Reshaping an antibody Fv against Burkholderiales glucokinase

A tyrosine on one strand of the target, a glucokinase from Burkholderiales, offers an aromatic ring in a site that also holds two arginines, a lysine and a helix-borne glutamate. The binder is an antibody Fv. Nothing here was made or tested in a laboratory: all structures and outcomes are computed.

Target sequence, possibly one domain of the enzyme: MSLPPFESPRLLADIGGTYARFTLEMAPGEFLHTRSLKCAEHADFHAAVTAYLSGLTTLALPPIKNAAVAIANPVSGDSVRMTNYHWQFSIEAMRERLGFDHLLVVNDFT

Starting Fv: VH: QVQLQETGGGLVQPGGSMKISCVTSGFTLSDYSMSWVRQSPGKGLEWVAEILKGVDEPTTYYAPSVKGRFTVSRDDSQNMVYLQMNNLRAEDTGIYYCAQIDSFINAMAYWGQGTTVTVSS VL: DIVLTQTPLTLPVSPGQRATISCRASQSVEEGEVNFLNWYQQKPGQPPKLLVHAASELASGVPARFSGSGSGTDFTLTIHPVEPEDFATYYCQQTLDDTSTFGGGTKLEIK

Predicted complex (target, then binder):
């Protein structure tokens, strides 16, 4: 991971063709709160992330500032496109919209 | 408090049509996918249909036993979910529940009390 | 469709004892590290009530004497100790596919 040194829980996501899987890294190597959301139930990636984070608000977690996202599609510069559900976004714009300090997006093909 | 109330059940002849409704309150309906589940004597619970949250033309799914005959729809502004049932058969007889789907846990978190549909001559 | 087979059909137990109910799926209901397997309780004249989601996560307000376990194709609901209010019918459900399915039910009866 090319995320900054660990300071707070980090959002990890693995976006497949049917499901968006989210988990939190609470401390280095400690993973909790894994959920799989159906991509078809969410208009876009932002909606899916927001649904996941909203489901966790009762836990009184520290702010989530950093995220790493693995996708099945090639990543071309700042652009992300998932053809199955027409999810498409700019990484920098999405980072700003979600209020994150860092958003890393990688292809999980390799 | 989340409340779901099904209405519109009753007696209908084979080949007939019926529309049942789910009146919702205590939550913002547009934030939730909704499901219809039926229960008949001897067969237990059977999932019937699901309608996803969303704006224009929400995605719908149907059990094979009802696909092509049943249509699920929603009117979020009126807090209503509907099930239009056409070409009804005796095996469609049962108690029909609407349920709120919690997409965070992928489960039917809240259920109505059900409405009875009887398909008989 | 994914077929869910529950055993036993009827389970006689006495209050205070351990009840174990099995649900077996015709194919895996696990995607990634999440099992799309839920348990519901239904008492006569009432709608089903969610007990467990994701195979092992208790729904809000469900007593700790209920527990779910298993993964992939084999799942178990355990009640220990059984209380008088637990006599009911229990259903498993999978939500992995677009067409969800339920198990046939297990009726927990007083012995």
């Amino acid at each position: 991971m090319s995320l900054p040194p660990f300071e707070s829980p980090r959002l990890l996501a693995d976006i497949g063709g049917t499901y968006a899987r989210f988990t939190l890294e609470m401390a280095p190597g400690e993973f909790l709160h894994t959920r799989s959301l159906k991509c078809a139930e969410h208009a876009d990636f932002h909606a899916a992330v927001t649904a996941y984070l909203s489901g966790l608000t009762t836990l009184a977690l520290p702010p989530i500032k950093n995220a790493a996202v693995a996708i099945a599609n090639p990543v071309s510069g700042d652009s992300v496109r998932m053809t199955n559900y027409h999810w498409q976004f700019s990484i920098e714009a999405m980072r700003e919209r979600l209020g994150f300090d860092h958003l890393l997006v990688v292809n999980d093909f390799t | 408090q989340v409340q779901l109330q099904e209405t519109g059940g009753g007696l209908v002849q084979p080949g007939g049509s019926m529309k049942i409704s789910c009146v919702t309150s205590g939550f913002t309906l547009s934030d939730y996918s909704m499901s219809w589940v039926r229960q008949s004597p001897g067969k237990g619970l059977e999932w019937v249909a699901e309608i996803l949250k969303g704006v224009d033309e929400p995605t719908t799914y149907y059990a094979p036993s009802v696909k092509g005959r049943f249509t699920v729809s929603r009117d979020d502004s009126q807090n209503m979910v509907y099930l239009q049932m056409n070409n009804l058969r005796a095996e469609d007889t049962g108690i029909y529940y609407c349920a709120q789907i919690d997409s965070f846990i992928n489960a039917m978190a809240y259920w109505g009390q059900g409405t009875t549909v009887t398909v008989s001559s | 469709d994914i077929v869910l087979t529950q055993t036993p059909l009827t389970l006689p137990v006495s209050p205070g004892q351990r009840a174990t109910i099995s649900c077996r799926a015709s194919q895996s209901v696990e995607e990634g590290e999440v099992n799309f397997l839920n348990w519901y309780q239904q008492k006569p004249g009432q709608p089903p009530k969610l007990l467990v989601h994701a195979a092992s996560e208790l729904a809000s307000g469900v007593p700790a004497r209920f527990s779910g376990s298993g993964s992939g194709t084999d799942f178990t609901l355990t009640i220990h100790p059984v209380e008088p209010e637990d006599f009911a019918t229990y259903y498993c459900q999978q939500t992995l596919d677009d067409t969800s399915t339920f198990g046939g039910g297990t009726k927990l009866e007083i012995k």

Numbering runs sequentially along each chain. Binder residues carry the label VH or VL, and all others belong to the target. Each variant is built on and compared with the parent, the best design so far.

At the start, VL Glu31, Phe36 and Leu96 gather around target Tyr19, while VL Val34 lies against target Arg35 and Ser36. VH Leu52 covers target Ala40 and Glu41. From CDR-H3, VH Phe104 rests on target Arg35, Tyr52, Gly55 and Leu56, and VH Asn106 hydrogen-bonds to the backbone of target Ser36.

1. What VL E31D produces is tighter predicted binding. In CDR-L1, the glutamate lay against target Tyr19, whereas the aspartate, one carbon shorter, only grazes Tyr19 and Ser36. Elsewhere, VH Glu50 gains a salt bridge with target Lys38, and the backbone hydrogen bond of VL Thr95 moves from Lys38 to Tyr19. The shorter acid may let the Fv settle more favorably. This variant becomes the parent.

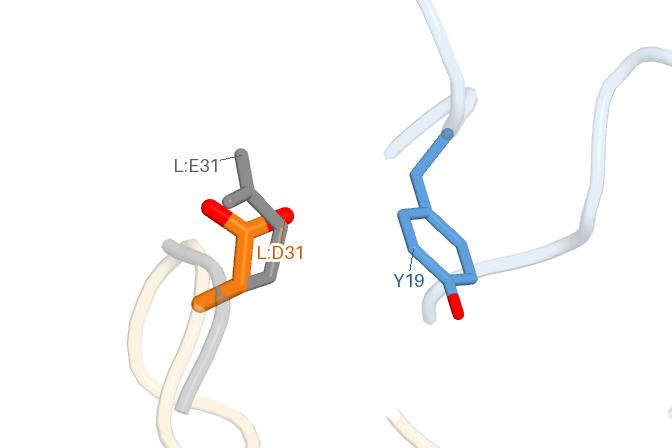
VL E31D beside target Tyr19, with the old side chain in gray, the new one in orange and the target's residues in blue. Throughout, dashed lines are the polar contacts of just the one model drawn; the description keeps to bonds found in a majority of the models.

2. For VL D31N, the expected affinity is compromised. Asparagine brushes target Tyr19 and Ser36 just as aspartate does, so the contacts do not explain the difference. The replacement keeps the size but removes the charge, suggesting that a negative group is useful near the target's arginines. The parent keeps VL Asp31.

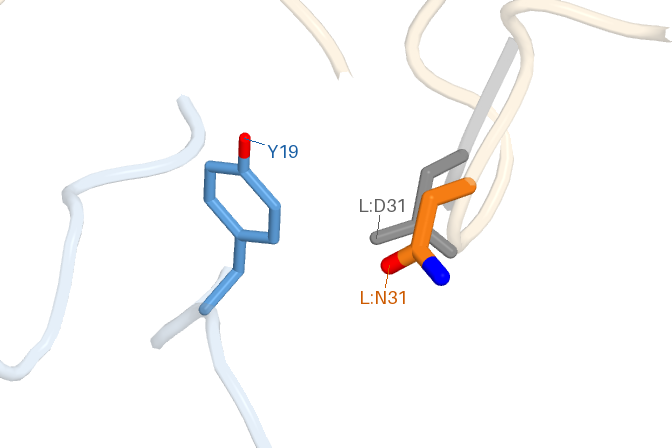
VL D31N shown with target Tyr19.

3. VH S33H, VH S103T and VL F36E are assessed together, and the predicted verdict is a large loss. In the parent, both serines, in CDR-H1 and CDR-H3, hydrogen-bond to target Glu41, and the CDR-L1 phenylalanine lies against target Tyr19 and Ser36. The variant cannot be placed reliably on the target. Larger residues could crowd Glu41, and a carboxylate is a poor substitute for a ring, but no single replacement can be blamed. All three are dropped.

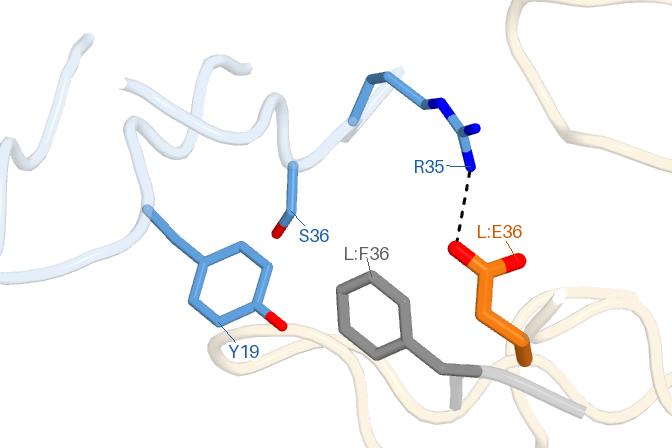
VL F36E with target Tyr19, Arg35 and Ser36.

4. VH L52K produces much weaker binding in the model. The CDR-H2 leucine covers target Ala40 and Glu41; with lysine, no dependable binding orientation emerges. A positive charge beside a glutamate looks attractive, but this position probably needs nonpolar contact, and a charged group is costly to shield from water. Leucine stays.

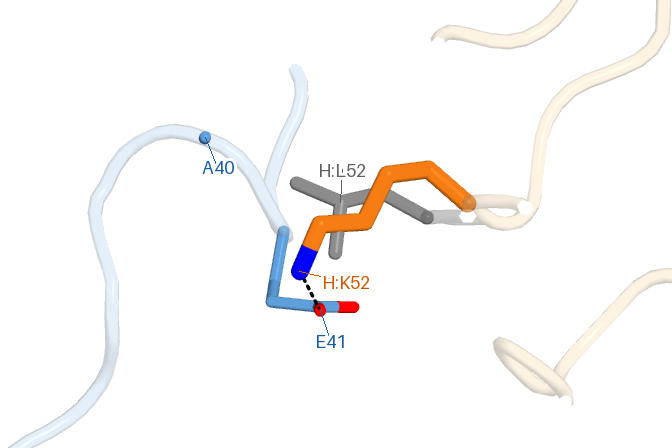
VH L52K next to target Ala40 and Glu41.

5. With VL F36M, predicted affinity is essentially unaltered. Methionine keeps the phenylalanine's contact with target Tyr19 but not that with Ser36. Meanwhile VL Asp31 gains contact with Tyr19 and a hydrogen bond to Ser36, and VL Gly32 loses a backbone hydrogen bond to target Arg21. These shifts may cancel, with flexible methionine standing in adequately for the ring. The parent is unchanged.

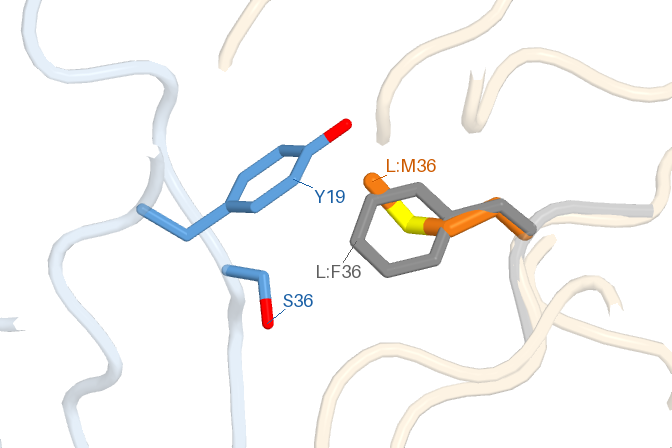
VL F36M with target Tyr19 and Ser36.

6. The computed verdict on VL E33F is a gain. This CDR-L1 glutamate only skims target Arg21, and the phenylalanine makes no consistent target contact in this model. However, VL Asp31 now forms a salt bridge with Arg21, while the VL Gly32 backbone bond to that arginine disappears. The benefit may be indirect, with removal of one acid leaving its neighbor better placed to pair. The replacement is carried forward.

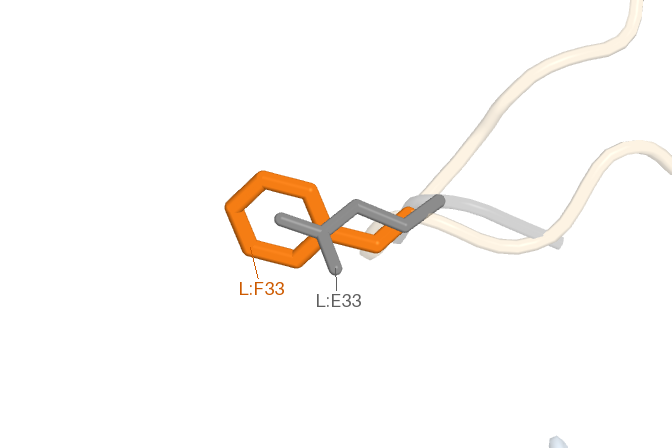
VL E33F, with no target residue near enough to draw.

7. What VL D31Y yields is far weaker predicted binding. The parent's aspartate pairs with target Arg21, whereas the tyrosine variant has no trustworthy placement. Tyrosine both removes the charge and adds bulk. Taken with glutamate and asparagine, the result suggests that this position prefers a side chain that is both short and acidic. VL Asp31 remains.

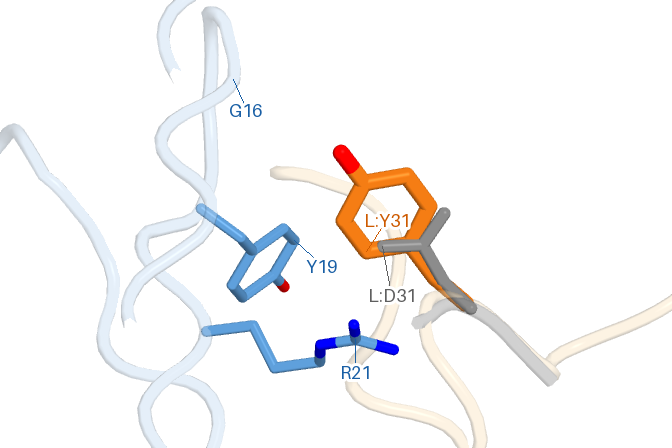
VL D31Y among target Gly16, Tyr19 and Arg21.

8. For VL N35D, T95D and D98G combined, expected affinity is improved. VL position 35, in CDR-L1, has no lasting target contact before or after. In CDR-L3, VL Thr95 had a backbone hydrogen bond to target Tyr19, while its aspartate successor only grazes Tyr19 and Lys38. VL Gly98 lightly touches Tyr19, where the aspartate had no stable contact. VL Asp31 also gains contact with Tyr19, a backbone hydrogen bond to Arg21 and a hydrogen bond to Ser36. Rearranging the acids may suit this basic surface, but credit cannot be divided among the replacements. All three enter the parent.

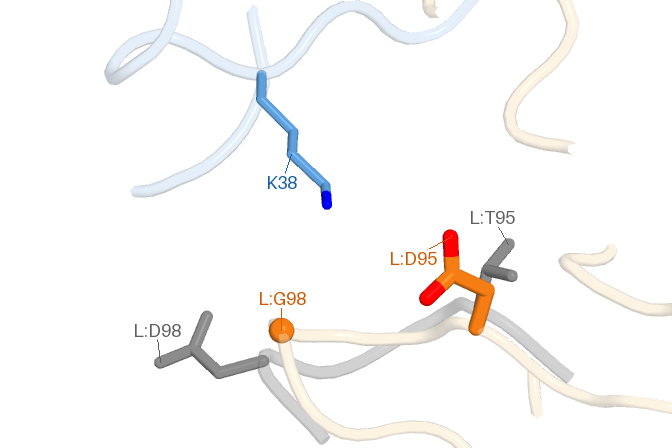
VL T95D and D98G with target Lys38.

9. Modelling VL F36L returns a verdict of loss. Leucine still meets target Tyr19 but gives up Ser36. VL Val34 also loses Ser36 and VL Leu96 loses Tyr19, although VL Asp95 gains a backbone hydrogen bond to the tyrosine. Methionine left Ser36 without penalty in an earlier parent, so that contact alone is an unlikely explanation. Branched leucine may instead support the neighboring side chains less well. Phenylalanine is retained.

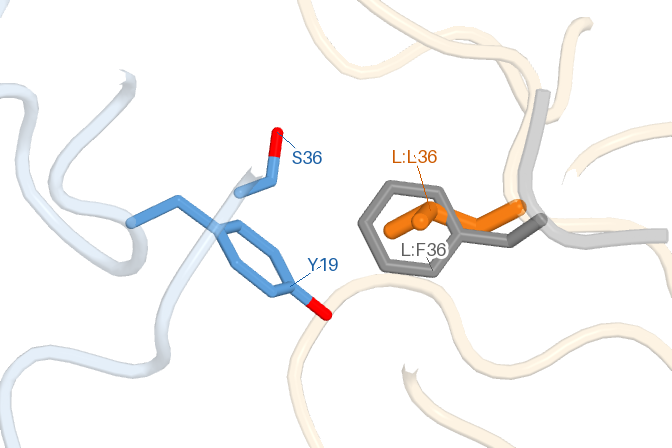
VL F36L alongside target Tyr19 and Ser36.

10. VH I105T is predicted to produce much weaker binding. Neither isoleucine nor threonine holds a contact with the target, and VL Asp95 even gains a salt bridge with target Lys38, so the contacts do not account for the decline. The position lies in CDR-H3 between VH Phe104 and Asn106, and a smaller, more polar residue may brace them poorly. The variant is discarded.

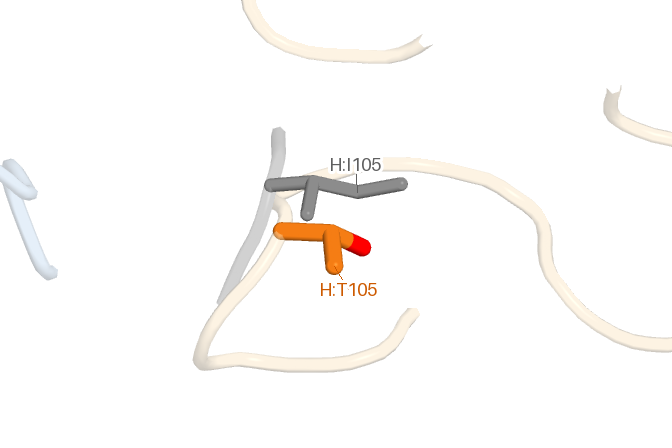
VH I105T, with no target residue within drawing range.

11. Under VH E57P, computed affinity is improved. This CDR-H2 position has no persistent target contact with either residue, and the interface offers no direct explanation. Proline might stiffen the loop bearing VH Leu52, or removing an acid might ease repulsion from target Glu41. The variant becomes the parent.

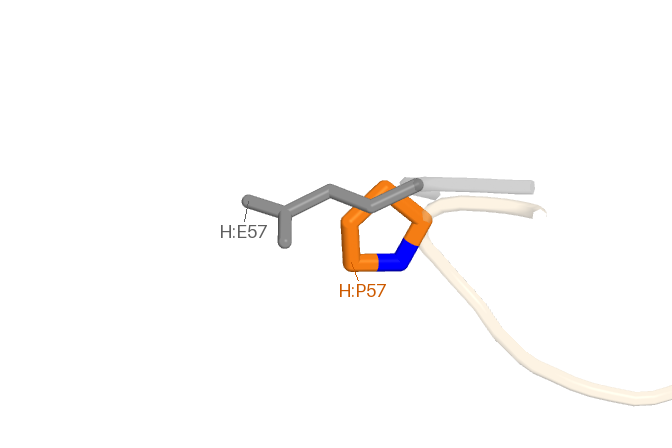
VH E57P, with no target residue close enough to appear.

12. VL F36L is assessed on this new parent, and the predicted verdict is a loss. Leucine again keeps target Tyr19 and lets go of Ser36. VL Asp95 gains a backbone hydrogen bond to Tyr19 and a salt bridge with Lys38. Against this, VL Val34 leaves Arg35, VL Leu96 leaves Tyr19, and VL Asp97 loses its backbone bond to Tyr19. The new polar contacts apparently cannot repay the disturbed packing, and VL Phe36 stays.

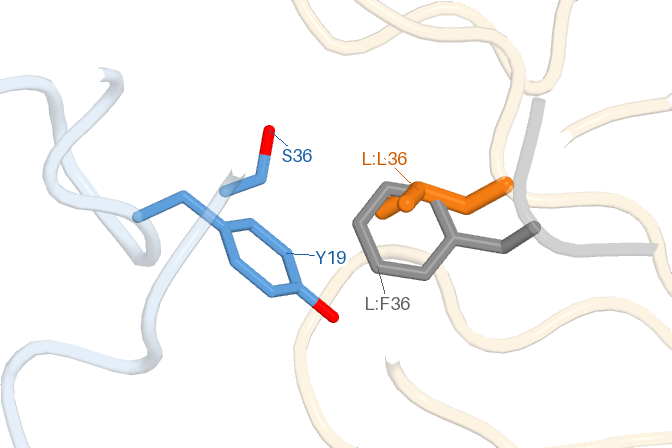
VL F36L in the current parent, with target Tyr19 and Ser36.

13. What VH I105T, VL V29I and VL L96F produce together is far weaker expected binding. VH position 105 and VL position 29, in CDR-L1, have no steady contact with the target before or after. In CDR-L3, phenylalanine only brushes target Tyr19, on which leucine rested, while VL Glu57 gains a salt bridge with target Arg35. VH I105T was damaging alone and is a plausible cause, though this variant cannot separate the three. None is kept.

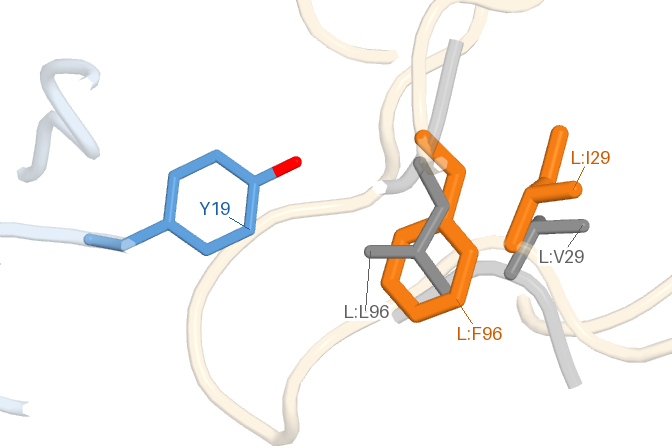
VL L96F and V29I with target Tyr19.

14. For VL L96F alone, predicted affinity is about the same. Phenylalanine sits against target Tyr19 as leucine does, suggesting that either hydrophobic side chain will serve. This replacement is therefore unlikely to explain the preceding decline by itself. The parent keeps leucine.

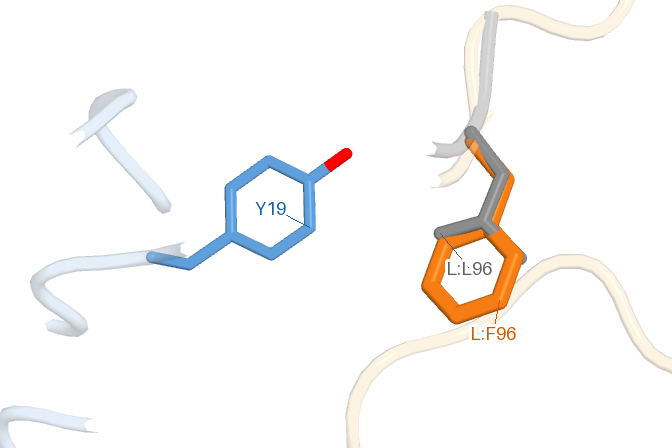
VL L96F by itself beside target Tyr19.

The best design is variant 11, which carries VH E57P and VL E31D, E33F, N35D, T95D and D98G. It is predicted to bind far better than the starting Fv, with a confidently modelled interface. In this model, VL Phe33 does reach the target, resting on Arg21 and Thr34. VL Asp31 lies against Tyr19 and Arg21 and hydrogen-bonds to Ser36, though its earlier salt bridge is not seen.

Final Fv: VH: QVQLQETGGGLVQPGGSMKISCVTSGFTLSDYSMSWVRQSPGKGLEWVAEILKGVDPPTTYYAPSVKGRFTVSRDDSQNMVYLQMNNLRAEDTGIYYCAQIDSFINAMAYWGQGTTVTVSS VL: DIVLTQTPLTLPVSPGQRATISCRASQSVEDGFVDFLNWYQQKPGQPPKLLVHAASELASGVPARFSGSGSGTDFTLTIHPVEPEDFATYYCQQDLDGTSTFGGGTKLEIK

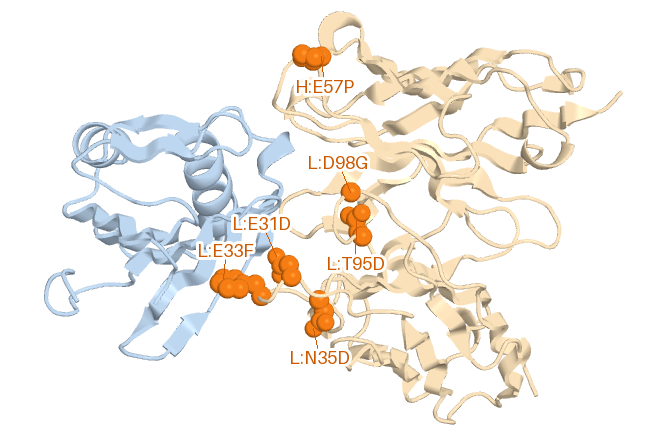
The whole final complex, with the target in pale blue, the binder in pale orange and side chains that differ from the start as orange spheres.

Around target Tyr19 and Arg21, the predictions favor a short acid at VL 31, phenylalanine over glutamate at VL 33, phenylalanine or methionine at VL 36, and leucine or phenylalanine at VL 96. Around target Lys38, Ala40 and Glu41, they favor nonpolar VH Leu52, accompanied by the VH Glu50 salt bridge to Lys38 and hydrogen bonds from VH Ser33 and Ser103 to Glu41. VH Phe104 on the target's helix and VH Asn106 at the Ser36 backbone appear in both the starting and final interfaces, although neither was varied. Away from direct contact, isoleucine at VH 105 and proline at VH 57 are preferred.

The predictions argue against neutral or bulky residues at VL 31, leucine at VL 36, lysine at VH 52 and threonine at VH 105. They also caution against judging a variant by a new salt bridge, since several here accompany weaker computed binding.